Researcher: The target is a putative transcriptional regulator with an HTH domain, from Desulfobacter postgatei.

Target sequence: MPDDIAELFAAPEGKTLEFKRDLSSMKQIMKTVVAFANTAGGKLIIGKDDDGRVFGVEDPLLAEEKLSNAIADSIMPLIMPDIEIISWEGRPLILIRVVHWPGPFYIKSQGPLEGTYIRLGSTNRKAGPEFIAEIERMHKNKSFDQLPCPAFDIEALDIPFLQTR

Starting minibinder: MSAEQEEELRELLRQFLEQFEQQFPDDPRVLELIERLRRLPIEDVAEELSRAEEKIFRSRRIRRFLRVAARRLEQIARQ

Modelled complex:
């Protein structure tokens, strides 16, 4: 919705929001996507800085394609890109939406121990082994904790469906 | 295609469909396509994703999603 765009542009960077001027640092953009996915989700806007200056994106269709491929190819497990070209004051920008999923997500080329990032405030931090193990434990416990009791055979029609996520 | 590749492709498809529904939860055509893709032989899925992208959906977000999914399935199949 248009109201969401105006609110996003007025807000400072934080746990769920980051601005990037352009695509010059694709590696940092991918770290942010990973960090958002591992933590609370978020939105990344390309074409604006945190000071409120709007630069726009020169070739937004090419940028969208590059970002889509990088997200789908550079991150494990799979994150399907959710990217939109938006217009602000006649300039095209890119909005990347990232949903929090059970992880851990990591930069493929760095591996799971070195490539897992989390969001702390407005920064991306490499997650240590203890935190990675905690994410993995929450992933498995979430699936286990969500299983209904199998003693109800008639109502068990929903059990496999409810557990698959 | 080997049995190992087929298993990897089916797991990738499961991840695609989960995220497809999450990103577009209220589009009945998305839900219909998900159901259809679950019934297809895995070797036919990439072609159906491409067909749906070209012929069913006009939304750039949905079309991009389908294009990426098809590409990723084809990359795994070529390993």
């Amino acid at each position: 919705m248009p109201d969401d765009i105006a609110e996003l542009f007025a807000a400072p960077e934080g746990k769920t929001l980051e601005f990037k001027r352009d695509l010059s640092s694709m590696k940092q953009i991918m770290k942010t996507v990973v960090a958002f996915a591992n933590t609370a989700g978020g939105k990344l806007i390309i074409g604006k800085d945190d000071d409120g200056r709007v630069f726009g994106v020169e070739d937004p269709l090419l940028a969208e394609e590059k970002l889509s491929n990088a997200i789908a190819d550079s991150i494990m497990p799979l994150i399907m890109p959710d990217i939109e070209i938006i217009s602000w004051e006649g300039r095209p920008l890119i909005l990347i939406r990232v949903v929090h999923w059970p992880g851990p997500f990591y930069i493929k080329s760095q591996g799971p121990l070195e490539g897992t990032y989390i969001r702390l405030g407005s920064t991306n931090r490499k997650a240590g082994p203890e935190f990675i193990a905690e994410i993995e434990r929450m992933h498995k416990n979430k699936s286990f904790d969500q299983l209904p009791c199998p003693a109800f055979d008639i109502e068990a029609l929903d059990i496999p469906f409810l557990q698959t996520r | 295609m080997s049995a190992e590749q087929e298993e990897e492709l089916r797991e990738l498809l499961r991840q695609f469909l989960e995220q497809f529904e999450q990103q577009f939860p209220d589009d009945p055509r998305v839900l219909e396509l998900i159901e259809r893709l679950r019934r297809l032989p895995i070797e036919d899925v990439a072609e159906e994703l491409s067909r749906a992208e070209e012929k069913i959906f006009r939304s750039r977000r949905i079309r991009r999603f389908l294009r990426v999914a098809a590409r990723r399935l084809e990359q795994i199949a070529r390993q």

Modeller: All structures and binding effects here are computed predictions, not laboratory measurements.

Researcher: The first variant makes L12→A, Q22→A, R61→Q and F65→M in the binder. L12 touches target L78, Q22 meets V99 and W101, R61 forms a salt bridge with D82, and F65 rests against M80. Do these mutations strengthen the binder's hold?

Modeller: No, predicted binding gets weaker. M65 still meets target M80, but the alanines cover less surface and Q61 loses the salt bridge. Any of these changes could contribute.

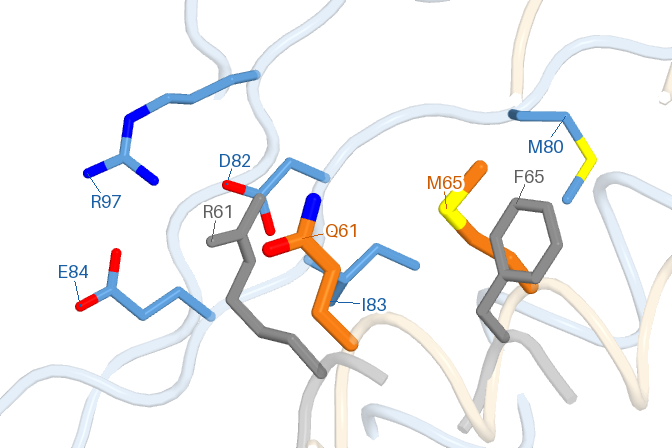
R61→Q and F65→M near target M80, D82 and R97, with old side chains gray, new ones orange and target residues blue. Throughout, dashed lines are the polar contacts of just the one model drawn; only those that persist from model to model count as bonds in the text.

Researcher: What does R61→H alone, at that bridge to target D82, do to binding?

Modeller: It weakens predicted binding. H61 hydrogen-bonds to D82 and the pose shifts. Mostly neutral histidine is probably a poor substitute for a positive charge here.

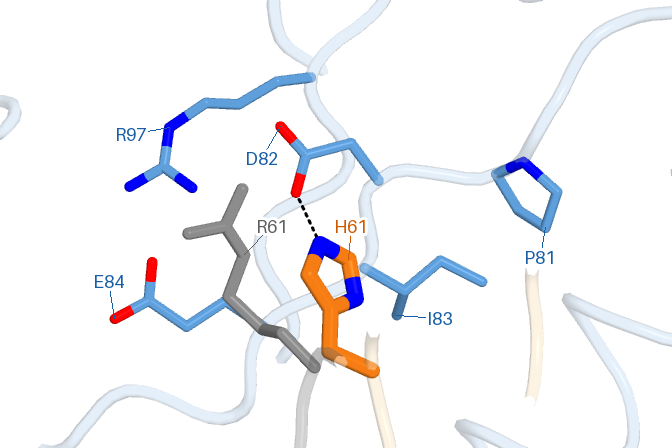
R61→H near target D82, E84 and R97.

Researcher: In the binder's first helix, E18 touches target W101, and Q22 touches V99 and W101. Tell me plainly whether E18→P with Q22→Y helps or harms.

Modeller: It helps in the prediction, and this becomes the parent sequence. Both keep the same partners. Their rings may suit that hydrophobic patch better than polar side chains, though I can't divide the credit.

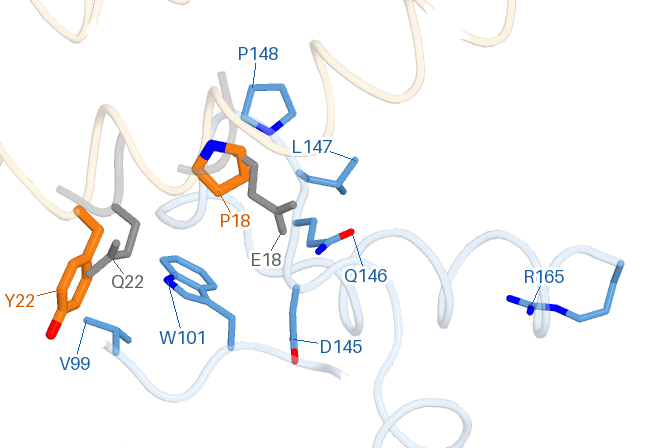
Q22→Y and E18→P near target V99, W101 and P148.

Researcher: Tighter or looser after L17→D, E21→I, R60→N and F65→V? Binder L17 and E21 have no lasting target contact, R60 bridges to target E64, and F65 meets M80.

Modeller: Much looser, as predicted. The complex has no reliable placement, so there are no new contacts to interpret. Losing the bridge, shrinking F65 or destabilizing the binder's helix could each matter.

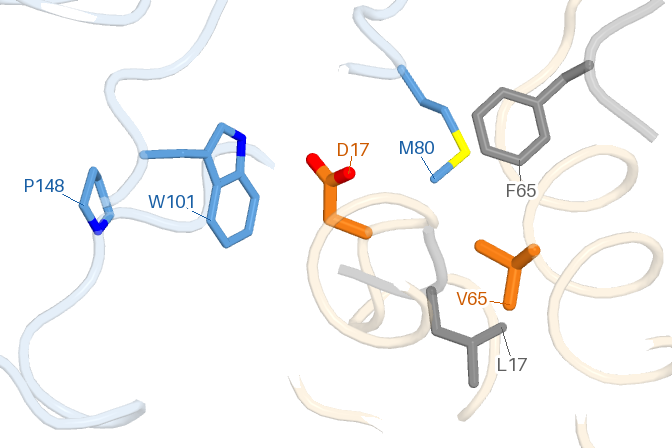
L17→D and F65→V with target M80, W101 and P148.

Researcher: Binder Q23 hydrogen-bonds to the backbone of target M80 and touches D82. Does Q23→A strengthen the hold?

Modeller: Yes, it strengthens predicted binding and joins the parent sequence. A23 gives up the hydrogen bond and only grazes D82, while binder F65 now reaches D82. Perhaps the smaller, helix-favoring residue leaves its neighbors room to settle.

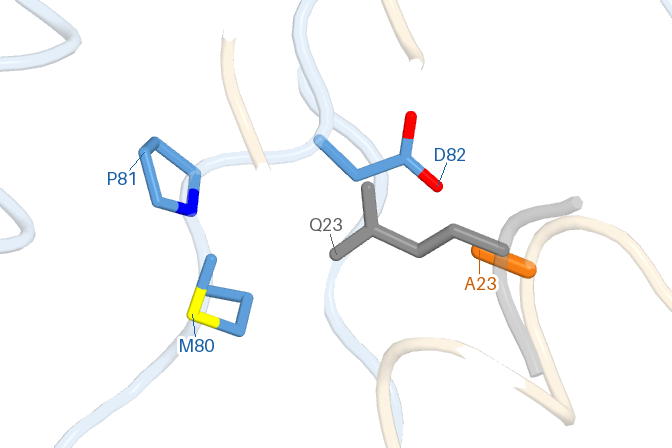
Q23→A near target M80, P81 and D82.

Researcher: What does E54→D do? E54, in the binder's third helix, makes no regular target contact.

Modeller: Nothing notable; predicted binding holds steady. D54 also stays clear of the target and keeps the charge. The parent sequence stands.

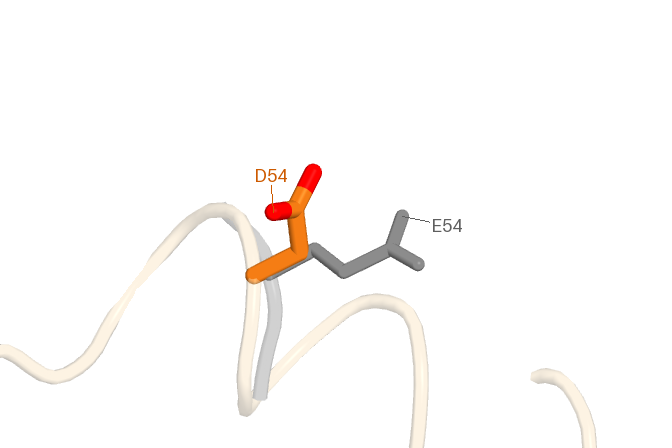
E54→D, with no target residue close enough to draw.

Researcher: Next come F16→W, R61→I, R64→Q and F65→Y. Binder F16 and F65 contact target M80, while R61 and R64 bridge to target D82 and E64, respectively. Help or harm?

Modeller: Considerable harm is predicted. The pose shifts, both salt bridges go, W16 meets target L78 instead, and binder Q19 loses its bond to M80's backbone. Q64 still hydrogen-bonds to target E64, but lost charge and added bulk may both be costly.

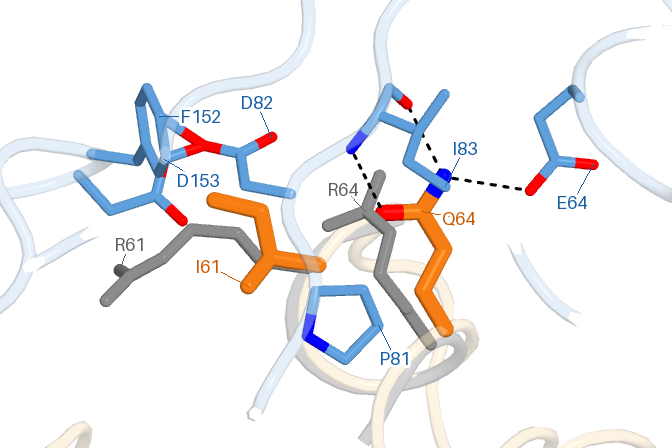
R64→Q and R61→I near target E64, D82 and I83, with the old binder laid onto the new pose.

Researcher: Binder L12 touches target L78, and Q19 hydrogen-bonds to the backbone of L78 and M80. Tighter or looser after L12→E and Q19→Y?

Modeller: Far looser, by prediction. E12 bonds to L78's backbone and Y19 to M80's, but binder positions 15 and 19 lose their bonds to L78. Tyrosine probably can't reproduce the amide's geometry, and E12 also puts a charge beside a hydrophobic residue.

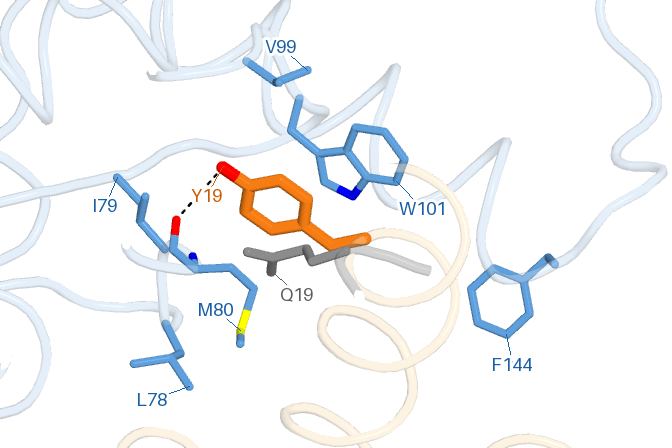
Q19→Y near target L78, M80 and W101.

Researcher: Do F16→A and E32→A strengthen the hold? Binder F16 lies against target M80, and E32 has no stable target contact.

Modeller: No, computed binding gets weaker. A16 still touches M80, and A32 remains outside the interface. Reduced hydrophobic cover on M80 is the likelier cause, though neither mutation is isolated.

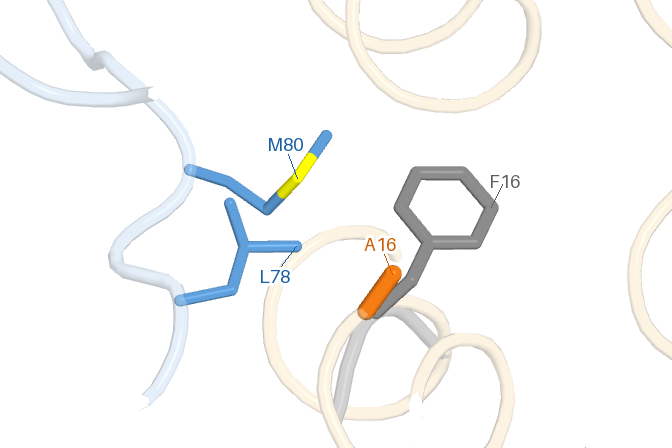
F16→A near target L78 and M80.

Researcher: What does Q19→F do by itself, where the glutamine bonds to the backbone of target L78 and M80?

Modeller: It greatly weakens predicted binding. F19 contacts target M80, V99 and W101, but cannot make those hydrogen bonds, and the pose shifts. Hydrophobic contact apparently can't make up for leaving that backbone without its partner.

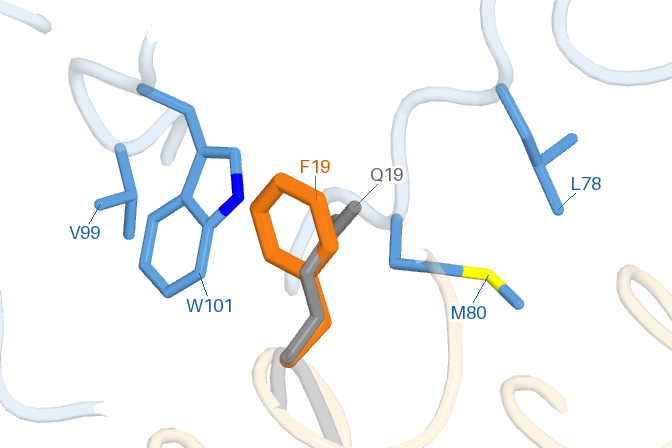
Q19→F near target L78, M80, V99 and W101, with the old binder laid onto the new pose.

Researcher: Now Q15→R, P18→A, Y22→H and V68→I. Binder Q15 bonds to target L78's backbone, P18 and Y22 flank W101, and V68 meets A72, M80 and P81. Do they help or harm?

Modeller: Neither, really, in the prediction, so none is kept. R15 trades target L78 for P77, F144 and P102's backbone. The others retain their partners, suggesting some tolerance, although gains and losses could cancel.

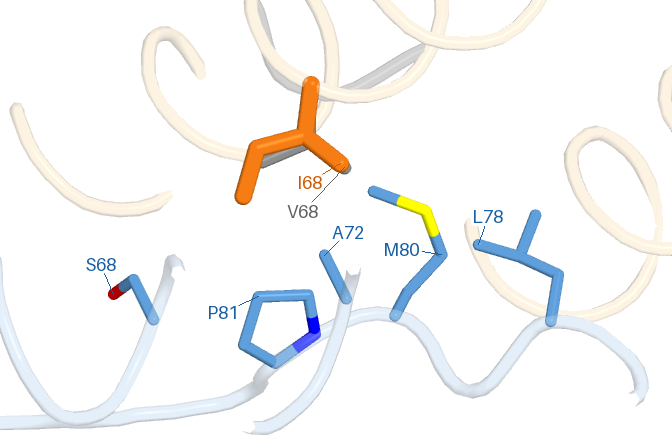
V68→I near target A72, M80 and P81.

Researcher: Tighter or looser after R61→K, F65→W, V68→I and R72→L in the binder's fourth helix? R61 bridges to target D82, F65 and V68 meet M80, and R72 bonds to A72's backbone.

Modeller: Tighter, as modelled, and all four enter the parent sequence. K61 keeps the bridge, W65 adds contact and a backbone hydrogen bond with target P81, and I68 also reaches target S68. L72 loses its bond, while binder R64 gains a bridge to target E65. Fuller packing around M80 and P81 is a plausible reason, but no single mutation can claim the gain.

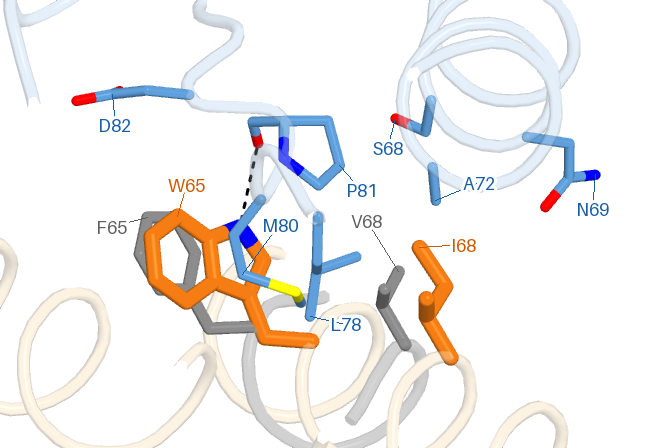
V68→I and F65→W near target S68, A72, M80 and P81.

Researcher: Binder Q15 bonds to target L78, and R60, R64 and R71 bridge to the target's acidic E64, E65 and D73. Do Q15→L, R60→Y, R64→L and R71→S strengthen the hold?

Modeller: No, predicted binding gets much weaker. L15 still touches target P77 and L78, without the bond, while the other replacements make little or no contact. Removing the positive charges facing that acidic helix is the likely problem.

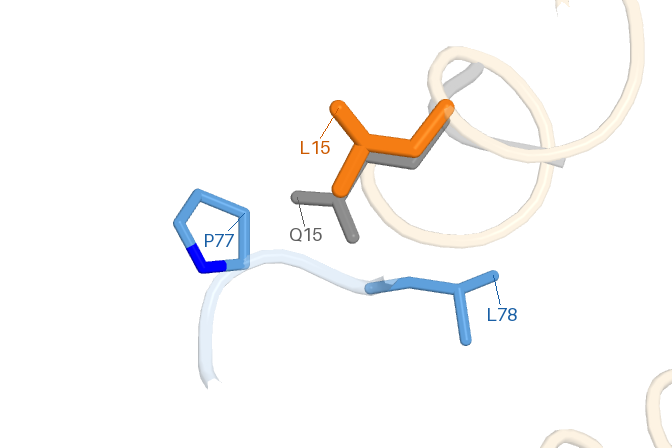
Q15→L near target P77 and L78.

Researcher: What do Q15→Y, L40→M, E47→D and Q75→E do? Of these binder residues, only Q15 consistently touches the target, at P77 and L78.

Modeller: Nothing notable; computed binding holds steady, and the parent sequence stays. Y15 keeps only P77, and the rest remain off the interface. Q15's backbone bond seems dispensable.

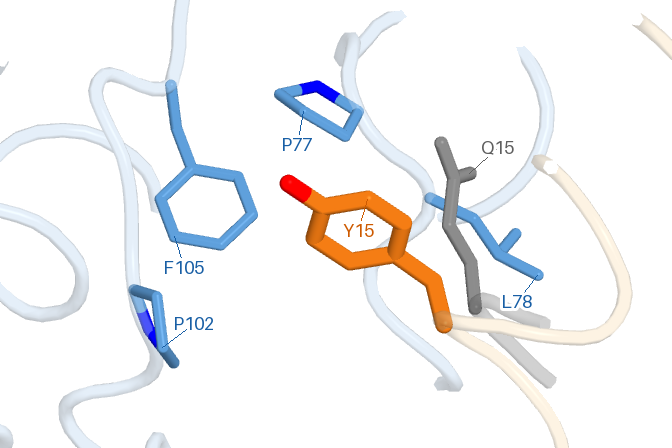
Q15→Y near target P77, L78 and F105.

Researcher: Tell me whether Q15→M, Y22→M, K61→E and R64→N help or harm. Binder Q15 meets target P77 and L78, Y22 covers V99, W101 and P148, and K61 and R64 bridge to the target's acids.

Modeller: They harm predicted binding. M15 meets target P77 and F105, M22 loses P148, and neither E61 nor N64 forms a salt bridge. I suspect the charge changes, particularly an acid placed near target D82.

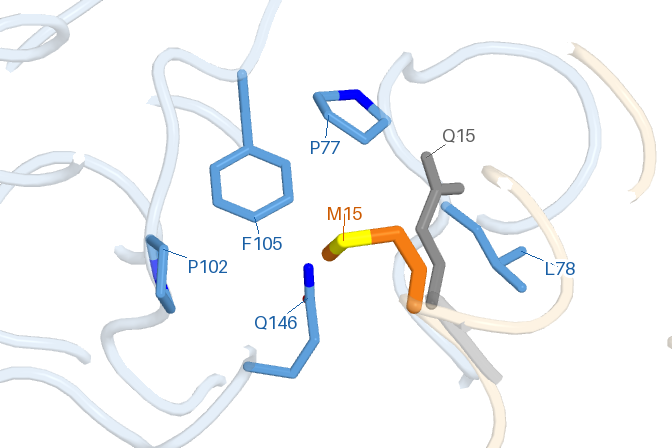
Q15→M near target P77, L78 and F105.

Researcher: Binder L12 sits against target L78. Tighter or looser after L12→M?

Modeller: Neither, really, as computed, so it isn't adopted. M12 keeps that contact, probably because it is similarly sized and hydrophobic.

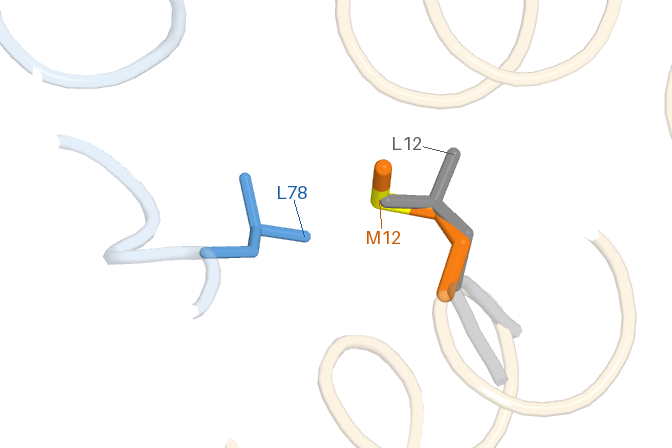
L12→M beside target L78.

Researcher: Does F16→Q, replacing the binder's ring against target M80, strengthen the hold?

Modeller: No, predicted binding gets far weaker. Q16 leaves M80 and bonds to target L78's backbone, while binder Q15 and Q19 lose their bonds there. The new amide seems to compete with its neighbors as well as sacrificing hydrophobic contact.

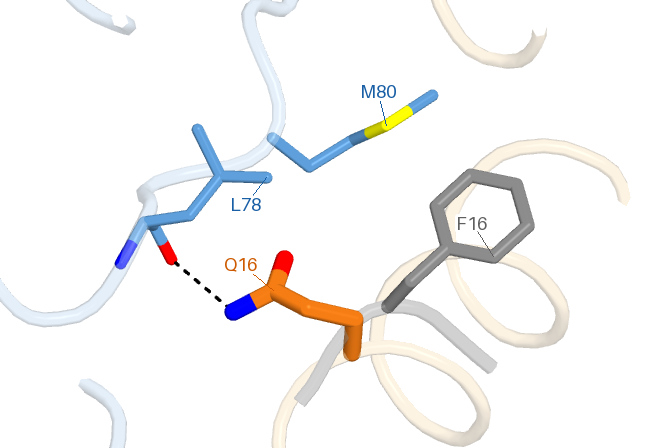
F16→Q near target L78 and M80.

Researcher: What do F16→W and Q19→K do? Binder F16 touches target M80, and Q19 bonds to the backbone of L78 and M80.

Modeller: They sharply weaken predicted binding. W16 contacts both L78 and M80, but K19 retains only W101. Lysine lacks the amide's ability to both donate and accept hydrogen bonds, and the larger ring may also crowd the site.

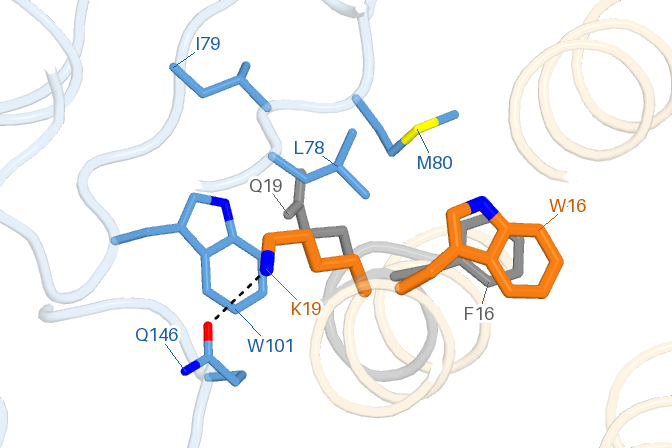
Q19→K and F16→W near target L78, M80 and W101.

Researcher: Which design comes out best overall?

Modeller: The one carrying E18→P, Q22→Y, Q23→A, R61→K, F65→W, V68→I and R72→L. It is predicted to bind far better than the start, with a confidently modelled interface.

Final sequence: MSAEQEEELRELLRQFLPQFEYAFPDDPRVLELIERLRRLPIEDVAEELSRAEEKIFRSRKIRRWLRIAARLLEQIARQ

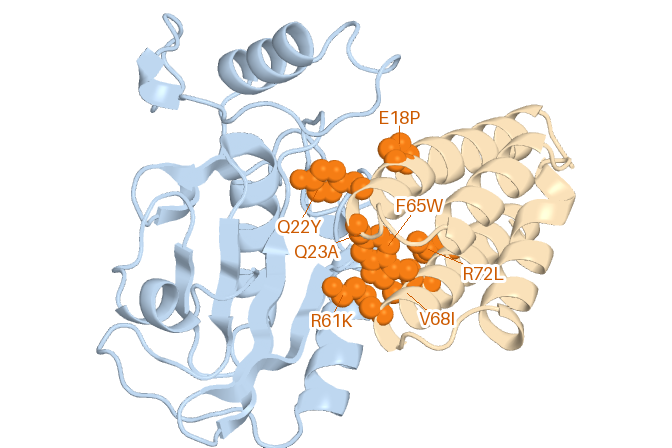
The final complex, with the target pale blue, the binder pale orange and side chains that differ from the start as orange spheres.

Researcher: What does this target want from a binder?

Modeller: The predictions favor hydrophobic cover around the target's L78–P81 loop, together with hydrogen bonds to its backbone. In the binder, that means glutamine at 19 and phenylalanine at 16; every variant replacing either fares worse. The best design adds tryptophan at 65 and isoleucine at 68 around target M80 and P81, a ring at 22 against V99 and W101, and a small residue at 23. Leucine or methionine suits binder position 12, while 15 appears flexible.

Around that core, the predictions favor positive side chains at binder positions 60, 61, 64 and 71, facing target E64, E65, D73 and D82, though only 61 is changed alone. They argue against stripping or reversing those charges, putting an aromatic residue or lysine at 19, or making 16 small or polar.